# Fitting an antibody to a hydrophobic patch among charges

How do you bind a surface where greasy side chains sit right beside acids and bases? Covering the former helps, but stripping water from the latter has a price. That was the problem posed by our target, a putative Se/S carrier protein-like domain-containing protein from Eubacteriales. Every structure and outcome here was computed, with no experiment behind it.

Our target: MEACYYLLTFDRSQSALSAERVLRPRVPVQVMPTLRQLSVSCGISLRVEREHYPALAAALRDALLSPEEYRLYYVDHTQIKEMKEG

Our starting antibody Fv: VH: EVQLVQSGAEVKKPGESLKISCKGSGYTFTDYLLGWVRQMPGKGLEWMGDILPKVSFTTYSEKFKVQVTISADKSISTAYLQWSSLKASDTAMYYCAREDYGASGDAIPAIEYWGQGTLVTVSS VL: DIVMTQTPLSLSVTPGQPASISCRSSQSLVSRGGITYLHWYLQKPGQSPQLLIYKVSNRLSGVPDRFSGSGSGTDFTLKISRVEAEDVGVYYCSQDVTKTTTFGQGTKVEIK

Folding the sequences together gives this model.
Amino acid sequence: MEACYYLLTFDRSQSALSAERVLRPRVPVQVMPTLRQLSVSCGISLRVEREHYPALAAALRDALLSPEEYRLYYVDHTQIKEMKEG
Amino acid sequence: EVQLVQSGAEVKKPGESLKISCKGSGYTFTDYLLGWVRQMPGKGLEWMGDILPKVSFTTYSEKFKVQVTISADKSISTAYLQWSSLKASDTAMYYCAREDYGASGDAIPAIEYWGQGTLVTVSS
Amino acid sequence: DIVMTQTPLSLSVTPGQPASISCRSSQSLVSRGGITYLHWYLQKPGQSPQLLIYKVSNRLSGVPDRFSGSGSGTDFTLKISRVEAEDVGVYYCSQDVTKTTTFGQGTKVEIK
């Protein structure tokens, strides 16, 4: 079974790096190339493993990132689903 | 303090290869985008592309996408700009630049730090 | 790519007089978050470029207050209230609202 994870995408490369720095103390994140299916976004994204979603959700709820600066997706073996919770 | 130190001037002939370098110090090299900017003699600034050394991810301007290769060696905090076959039109000053990002409230989301430039002259 | 167009391309200014440089973009420089990613650089003769103003109107620390930036959307202006000899060089506007950066053609400022 392929891994399932969350992905944050950004319009600017600098926004992705800013988000990585802000999230890193609270949320394990991995910088990765943006999935080809999302190619209209910036080419740098942040991966968050499923087990760390509660920490990510808390960080987003605490407004550590401006919601207009990112999109959040859930990625599984067949689909990429945009999440509305921010 | 943040410093970007570039390799020395080059005089080359058309058809030759070239790799110029930019060494970053005074910051965590792998955490910042490092870009390359061309300035042809008497002309303006042209952004060529950048690299995130942490994952070796590059973004190119459409104009330069197939003409140059941007790379980095994290172990020595150095980025590179490379041509496989130089043309006379590649004669220019080349700057490296650290692209900042607003990770903190005081961060400046622009290019504050520039290398000294590498003059590349391509003539027959 | 977003095209940045500067006018004029050259200025000859009497010392102590004001100067004004226009920058126009081919599309909006406003991000989804409402931030405008328009910056101004100065390249003095024989030097690397240096940042003057970021995000339209914010002066970098150490930049004299005779420099000011303004504008919105697609139209931006850099003003120098009293041009001094040290202000000679080429001024560039730039944008990085997306994953790529582009510069204007440059405006050469000379003392008359």

I'll mark heavy-chain residues H: and light-chain residues L:, numbering each chain sequentially; target residues have no prefix. Each variant was compared with its parent, the best design up to that point.

## H:G102R

We began in CDR-H3, where the backbone of H:Gly102 hydrogen-bonded to Ser18 on a target helix. With arginine there, predicted binding deteriorated sharply. No reliable pose emerged; perhaps the loop lay too close to the helix to admit a long side chain.

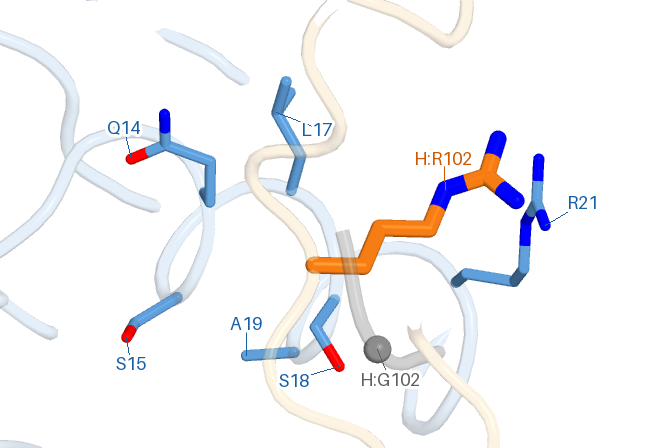
H:G102R is overlaid on the parent's pose near Gln14, Ser18 and Arg21, with the old residue gray, the new orange and the target blue. Each close-up shows one of several predicted models, with close polar atoms joined by dashes; the text goes by what most predictions agree on, which may be fewer bonds.

## H:E99P

In the same loop, H:Glu99 hydrogen-bonded to Gln14. The proline variant was predicted to roughly keep the parent's affinity, and was not retained. Proline rested against Gln14, while H:Tyr32 lost its hydrogen bond to Arg21. The new packing may have offset the missing bonds.

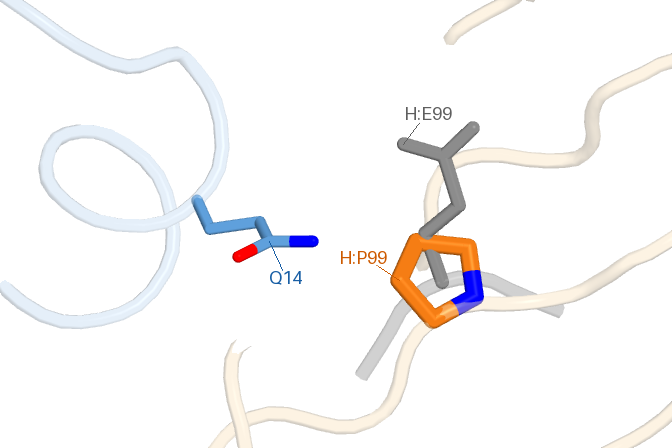
H:E99P is shown beside Gln14.

## H:Y101R + L:Y37H

H:Tyr101 lay along Gln14, Leu17, Ser18 and Arg21, hydrogen-bonding to the last. L:Tyr37, in CDR-L1, both touched and hydrogen-bonded to Arg12. Replacing them with arginine and histidine was strongly unfavorable for modelled binding. The complex could not be placed with confidence. Repulsion from Arg21 was plausible, but either mutation could have been responsible.

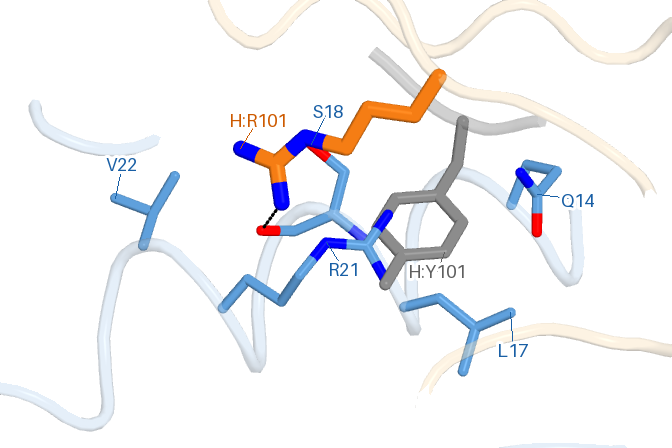
H:Y101R is shown with Gln14, Leu17, Ser18, Arg21 and Val22.

## H:Y101F

What about removing only the hydroxyl from H:Tyr101, the hydrogen-bond partner of Arg21? Predicted binding improved, and this variant became the parent. Phenylalanine covered the same helical residues without that bond, and L:Arg32 stopped packing against Arg71. Possibly the hydroxyl had cost more to desolvate than it repaid.

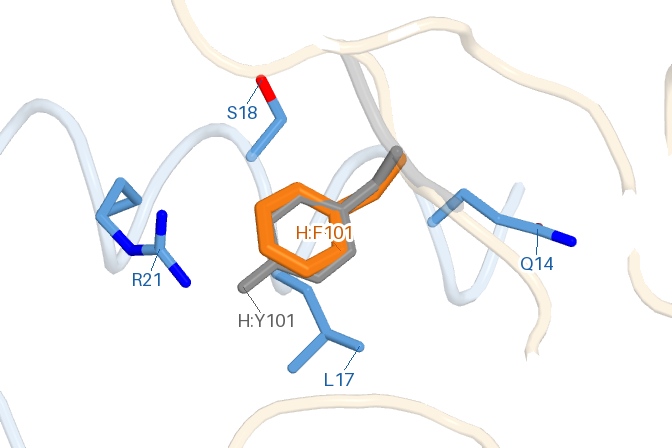
H:Y101F is shown with Gln14, Leu17, Ser18 and Arg21.

## H:F101T

Next, threonine replaced the ring that stretched from Gln14 to Arg21. This variant was predicted to lose a great deal of affinity. It gave no dependable pose, but a short, branched side chain probably could not cover that face of the helix.

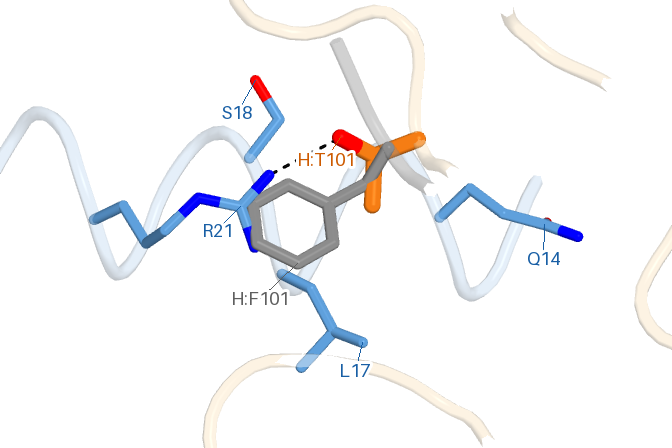
H:F101T appears beside Gln14, Leu17, Ser18 and Arg21.

## H:D100E + H:P109D

Elsewhere in CDR-H3, H:Asp100 only grazed Gln14, and H:Pro109 made no consistent contact. Changing them to glutamate and aspartate was favorable for predicted binding, and both were carried forward.

H:Glu100 still just brushed Gln14, as H:Asp109 did Arg12 and Gln14, but L:Asp96 gained a hydrogen bond to Gln14. Extra negative charge near Arg12, or a shift in the loop, may have helped; neither mutation was tested alone.

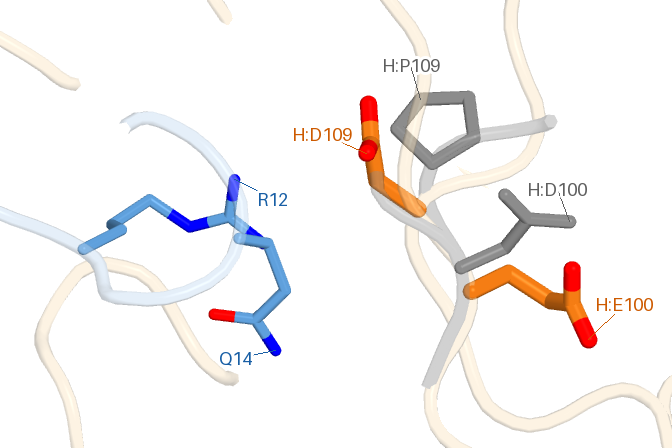
H:D100E + H:P109D is shown with Arg12 and Gln14.

## L:R32M

Over in CDR-L1, L:Arg32 formed a salt bridge with Asp11, leaned on Glu68 and hydrogen-bonded to its backbone, while sitting near the positive Arg71. With methionine, computed binding fell far below the parent's. The pose became uncertain. Losing the polar contacts presumably outweighed any relief from repulsion.

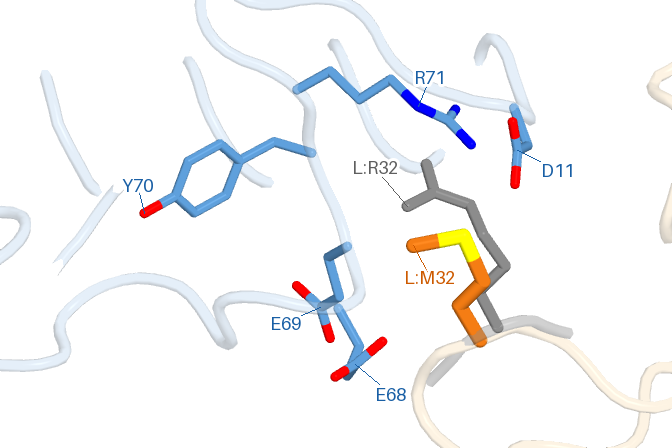
L:R32M is overlaid on the parent's pose near Asp11, Glu68 and Arg71.

## H:Y32R + L:R32K

Here arginine replaced H:Tyr32, the CDR-H1 partner of Arg21, and lysine replaced L:Arg32, which linked Asp11 and Glu68. The variant was expected to lose much of its affinity.

Lysine kept the salt bridge and packing but missed the Glu68 backbone, and the new arginine brought positive charge near Arg21. Either could have hurt. Gains elsewhere, including a salt bridge from H:Asp109 to Arg12, did not compensate.

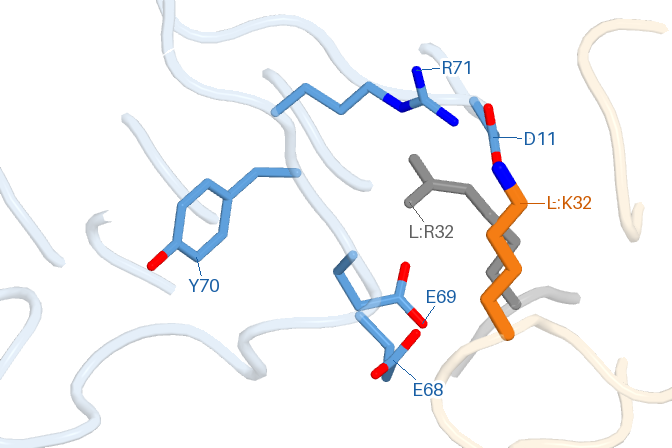
L:R32K is shown with Asp11, Glu68 and Arg71.

## H:L52H + L:Y37F

H:Leu52, in CDR-H2, nestled against Leu17 and Ile44, while L:Tyr37 hydrogen-bonded to Arg12. Substituting histidine and phenylalanine was highly unfavorable for predicted binding. With no trustworthy pose, I can only suggest causes: a polar ring on a hydrophobic patch, a missing hydroxyl at Arg12, or both.

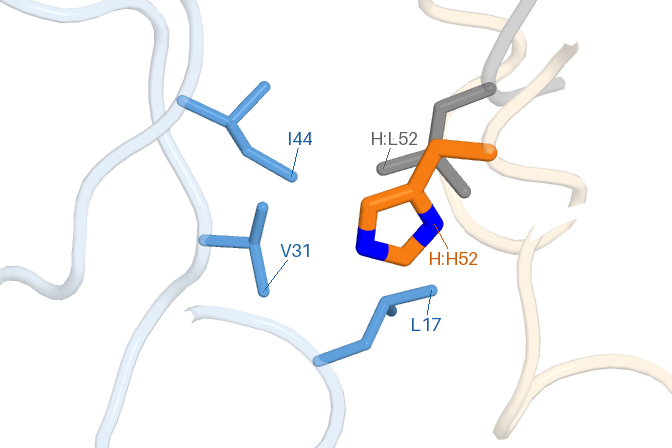
H:L52H is shown with Leu17, Val31 and Ile44.

## H:F101Y

This mutation returned the hydroxyl to H:Phe101, which covered Gln14, Leu17, Ser18 and Arg21. Relative to the parent, modelled binding deteriorated. Tyrosine touched the same residues, this time without a hydrogen bond to Arg21. That agreed with the earlier comparison and again suggested a desolvation cost.

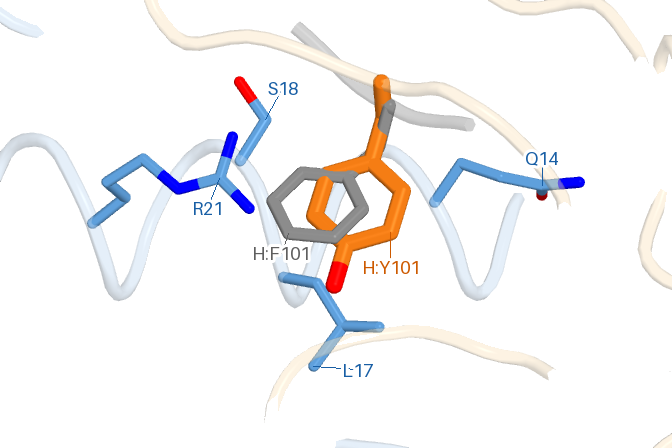
H:F101Y appears with Gln14, Leu17, Ser18 and Arg21.

## H:F57M + L:T98W

H:Phe57, in CDR-H2, sat on Pro33, Gly43 and Ile44; L:Thr98, in CDR-L3, hardly reached Asp11 and Arg12. The variant carrying methionine and tryptophan was predicted to bind far more weakly.

Methionine traded Gly43 for Met32, and tryptophan met Asp11. H:Lys54 lost its contact with Val31, while L:Arg32 packed against Arg71 and lost its hydrogen bond to Glu68. The pair may have disturbed these neighbors, though their effects could not be separated.

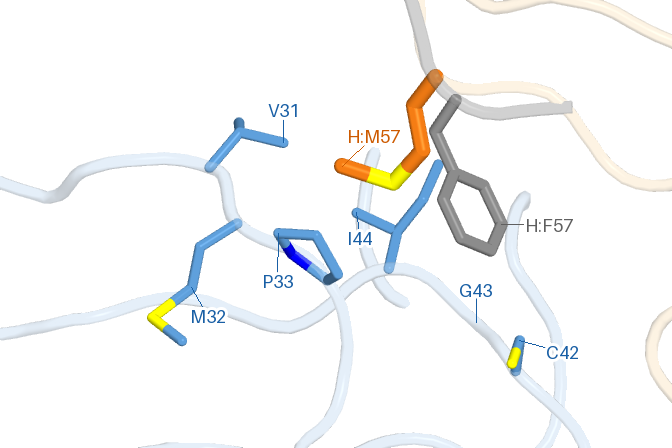
H:F57M is shown with Met32, Pro33, Gly43 and Ile44.

## H:L52M

Now H:Leu52, against Leu17 and Ile44, changed alone to another hydrophobic residue. Methionine was strongly unfavorable for computed binding, and left no convincing pose. Hydrophobicity was apparently insufficient here; leucine's compact, branched shape probably mattered too.

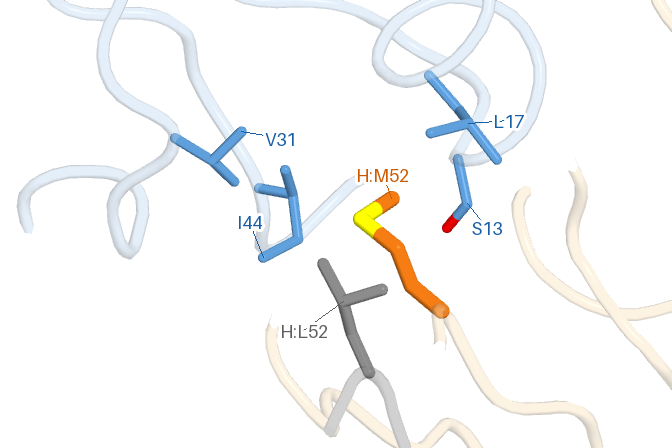
H:L52M is shown with Ser13, Leu17, Val31 and Ile44.

## L:R32N

Asparagine shortened and neutralized L:Arg32, the partner of Asp11 and Glu68. Predicted binding declined relative to the parent. A hydrogen bond to Asp11 replaced the salt bridge, and the Glu68 contacts disappeared. That remaining polar link may explain why the loss was smaller than with methionine.

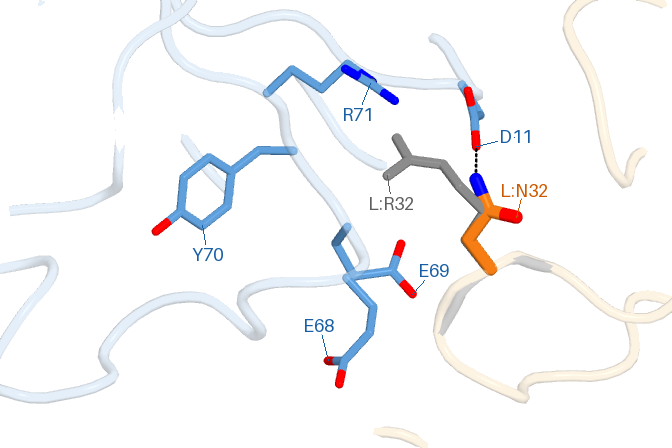
L:R32N appears beside Asp11, Glu68 and Arg71.

## H:V55I

H:Val55, in CDR-H2, touched Val31 on a target strand, and isoleucine added a single carbon. This variant was predicted to gain affinity, and became the parent. Isoleucine reached Met32 and Pro33 as well as Val31, and a backbone hydrogen bond from H:Ala103 to Ser18, present at the start, reappeared. Fuller hydrophobic coverage of the strand was the likely benefit.

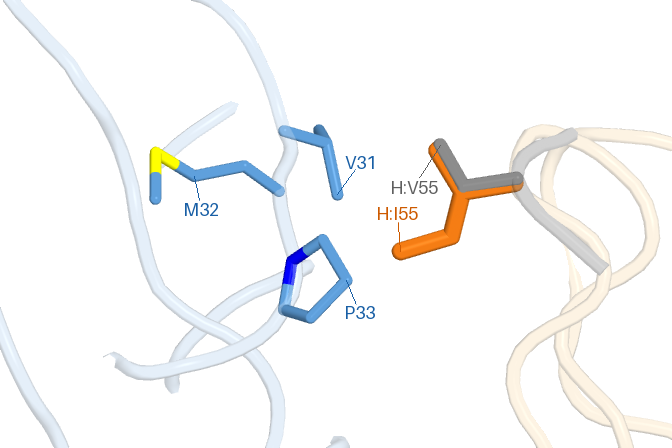
H:V55I is shown with Val31, Met32 and Pro33.

## H:F101Q

Back on the helix, glutamine replaced H:Phe101 across Gln14, Leu17, Ser18 and Arg21. The mutation was unfavorable for predicted binding. Packing shrank to Gln14 and Leu17, and although a backbone hydrogen bond formed with Arg21, H:Tyr32 lost its own bond there. A flexible polar chain seemed only a partial substitute for the ring.

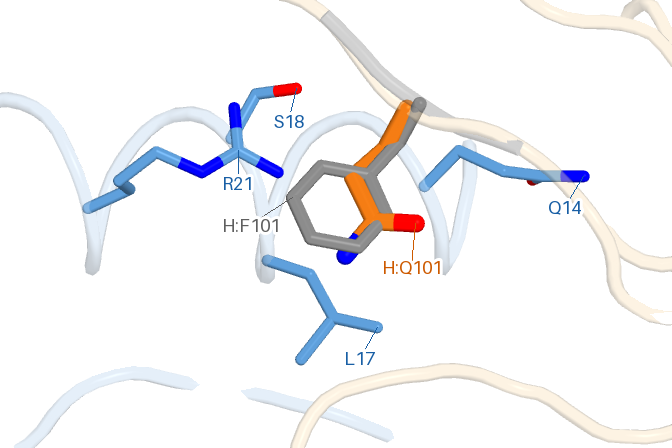
H:F101Q is shown with Gln14, Leu17, Ser18 and Arg21.

## L:R32Y

Then tyrosine took the place of L:Arg32 between Asp11 and Glu68. Modelled binding deteriorated greatly. The ring lay against Glu68, but the salt bridge and backbone hydrogen bond were gone, as was the H:Lys54 contact with Val31. Packing alone apparently could not satisfy this acidic spot.

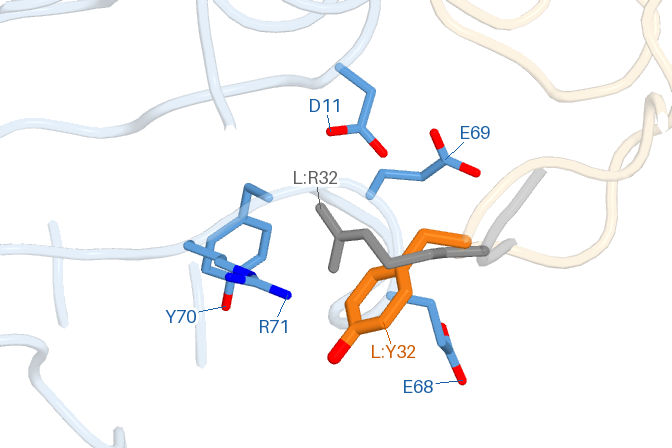
L:R32Y is shown near Asp11, Glu68 and Arg71.

## H:Y32H + H:L52T

H:Tyr32, hydrogen-bonded to Arg21, became histidine, and H:Leu52, against Leu17 and Ile44, became threonine. The variant was predicted to suffer a large loss of affinity.

Histidine merely skimmed Leu17, and threonine kept Leu17 but not Ile44. The salt bridge from H:Lys54 to Glu20 vanished, along with hydrogen bonds from H:Ala103 and L:Asp96, while H:Asp31 paired with Arg24 near the like-charged Glu20. Such scattered changes suggested a shifted interface, which either mutation could have caused.

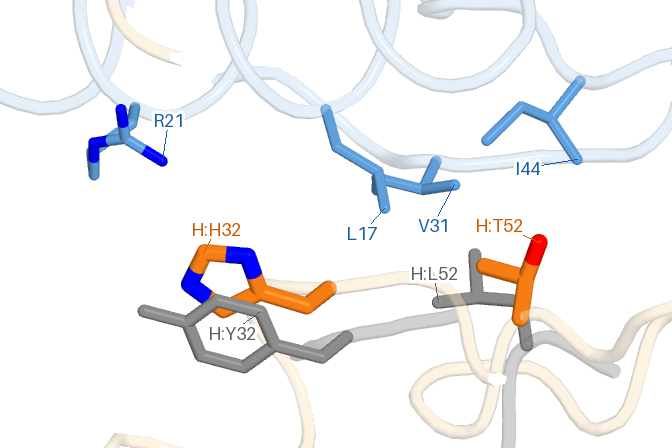
H:Y32H + H:L52T is shown with Leu17, Arg21, Val31 and Ile44.

## H:V55I + H:D100E + H:Y101F + H:P109D

Together, these mutations gave the best design of the series, with a confidently modelled interface and predicted binding far better than the start's.

Its sequence: VH: EVQLVQSGAEVKKPGESLKISCKGSGYTFTDYLLGWVRQMPGKGLEWMGDILPKISFTTYSEKFKVQVTISADKSISTAYLQWSSLKASDTAMYYCAREEFGASGDAIDAIEYWGQGTLVTVSS VL: DIVMTQTPLSLSVTPGQPASISCRSSQSLVSRGGITYLHWYLQKPGQSPQLLIYKVSNRLSGVPDRFSGSGSGTDFTLKISRVEAEDVGVYYCSQDVTKTTTFGQGTKVEIK

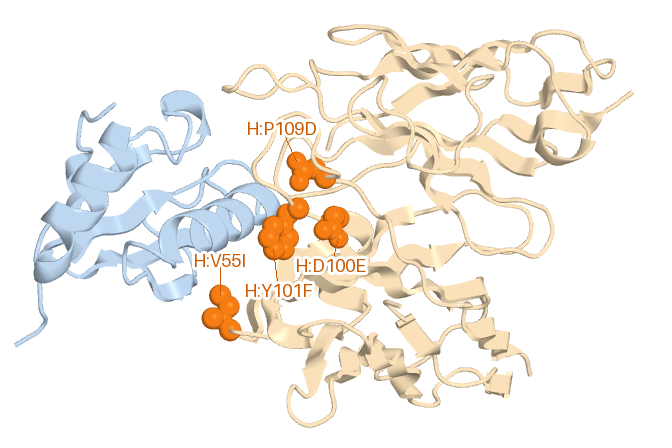
The whole final complex shows the target in pale blue, the antibody in pale orange and the mutated side chains as orange spheres.

So what did this target want? Along the helix, the predictions favored a plain aromatic ring at H:101, over tyrosine, glutamine or threonine. Beside it, H:Leu33 covered Ser13, Gln14 and Leu17, while H:Gly102 and H:Ala103 offered their backbones to Ser18. On the adjoining hydrophobic patch, shape appeared to count: leucine over methionine at H:52, and isoleucine over valine at H:55, with H:Phe57 alongside.

Among the charges, the predictions favored arginine at L:32, engaging both Asp11 and the Glu68 backbone, and the acidic pair H:Glu100 and H:Asp109. The best design also kept L:Tyr37 and L:Asp96 on Arg12, H:Tyr32 on Arg21 and H:Lys54 on Glu20, although none of those was tested alone.

The predictions argued against a bulky charge at H:102, losing the ring at H:101, and neutralizing L:32. They favored small refinements of hydrophobic fit that left the surrounding salt bridges intact.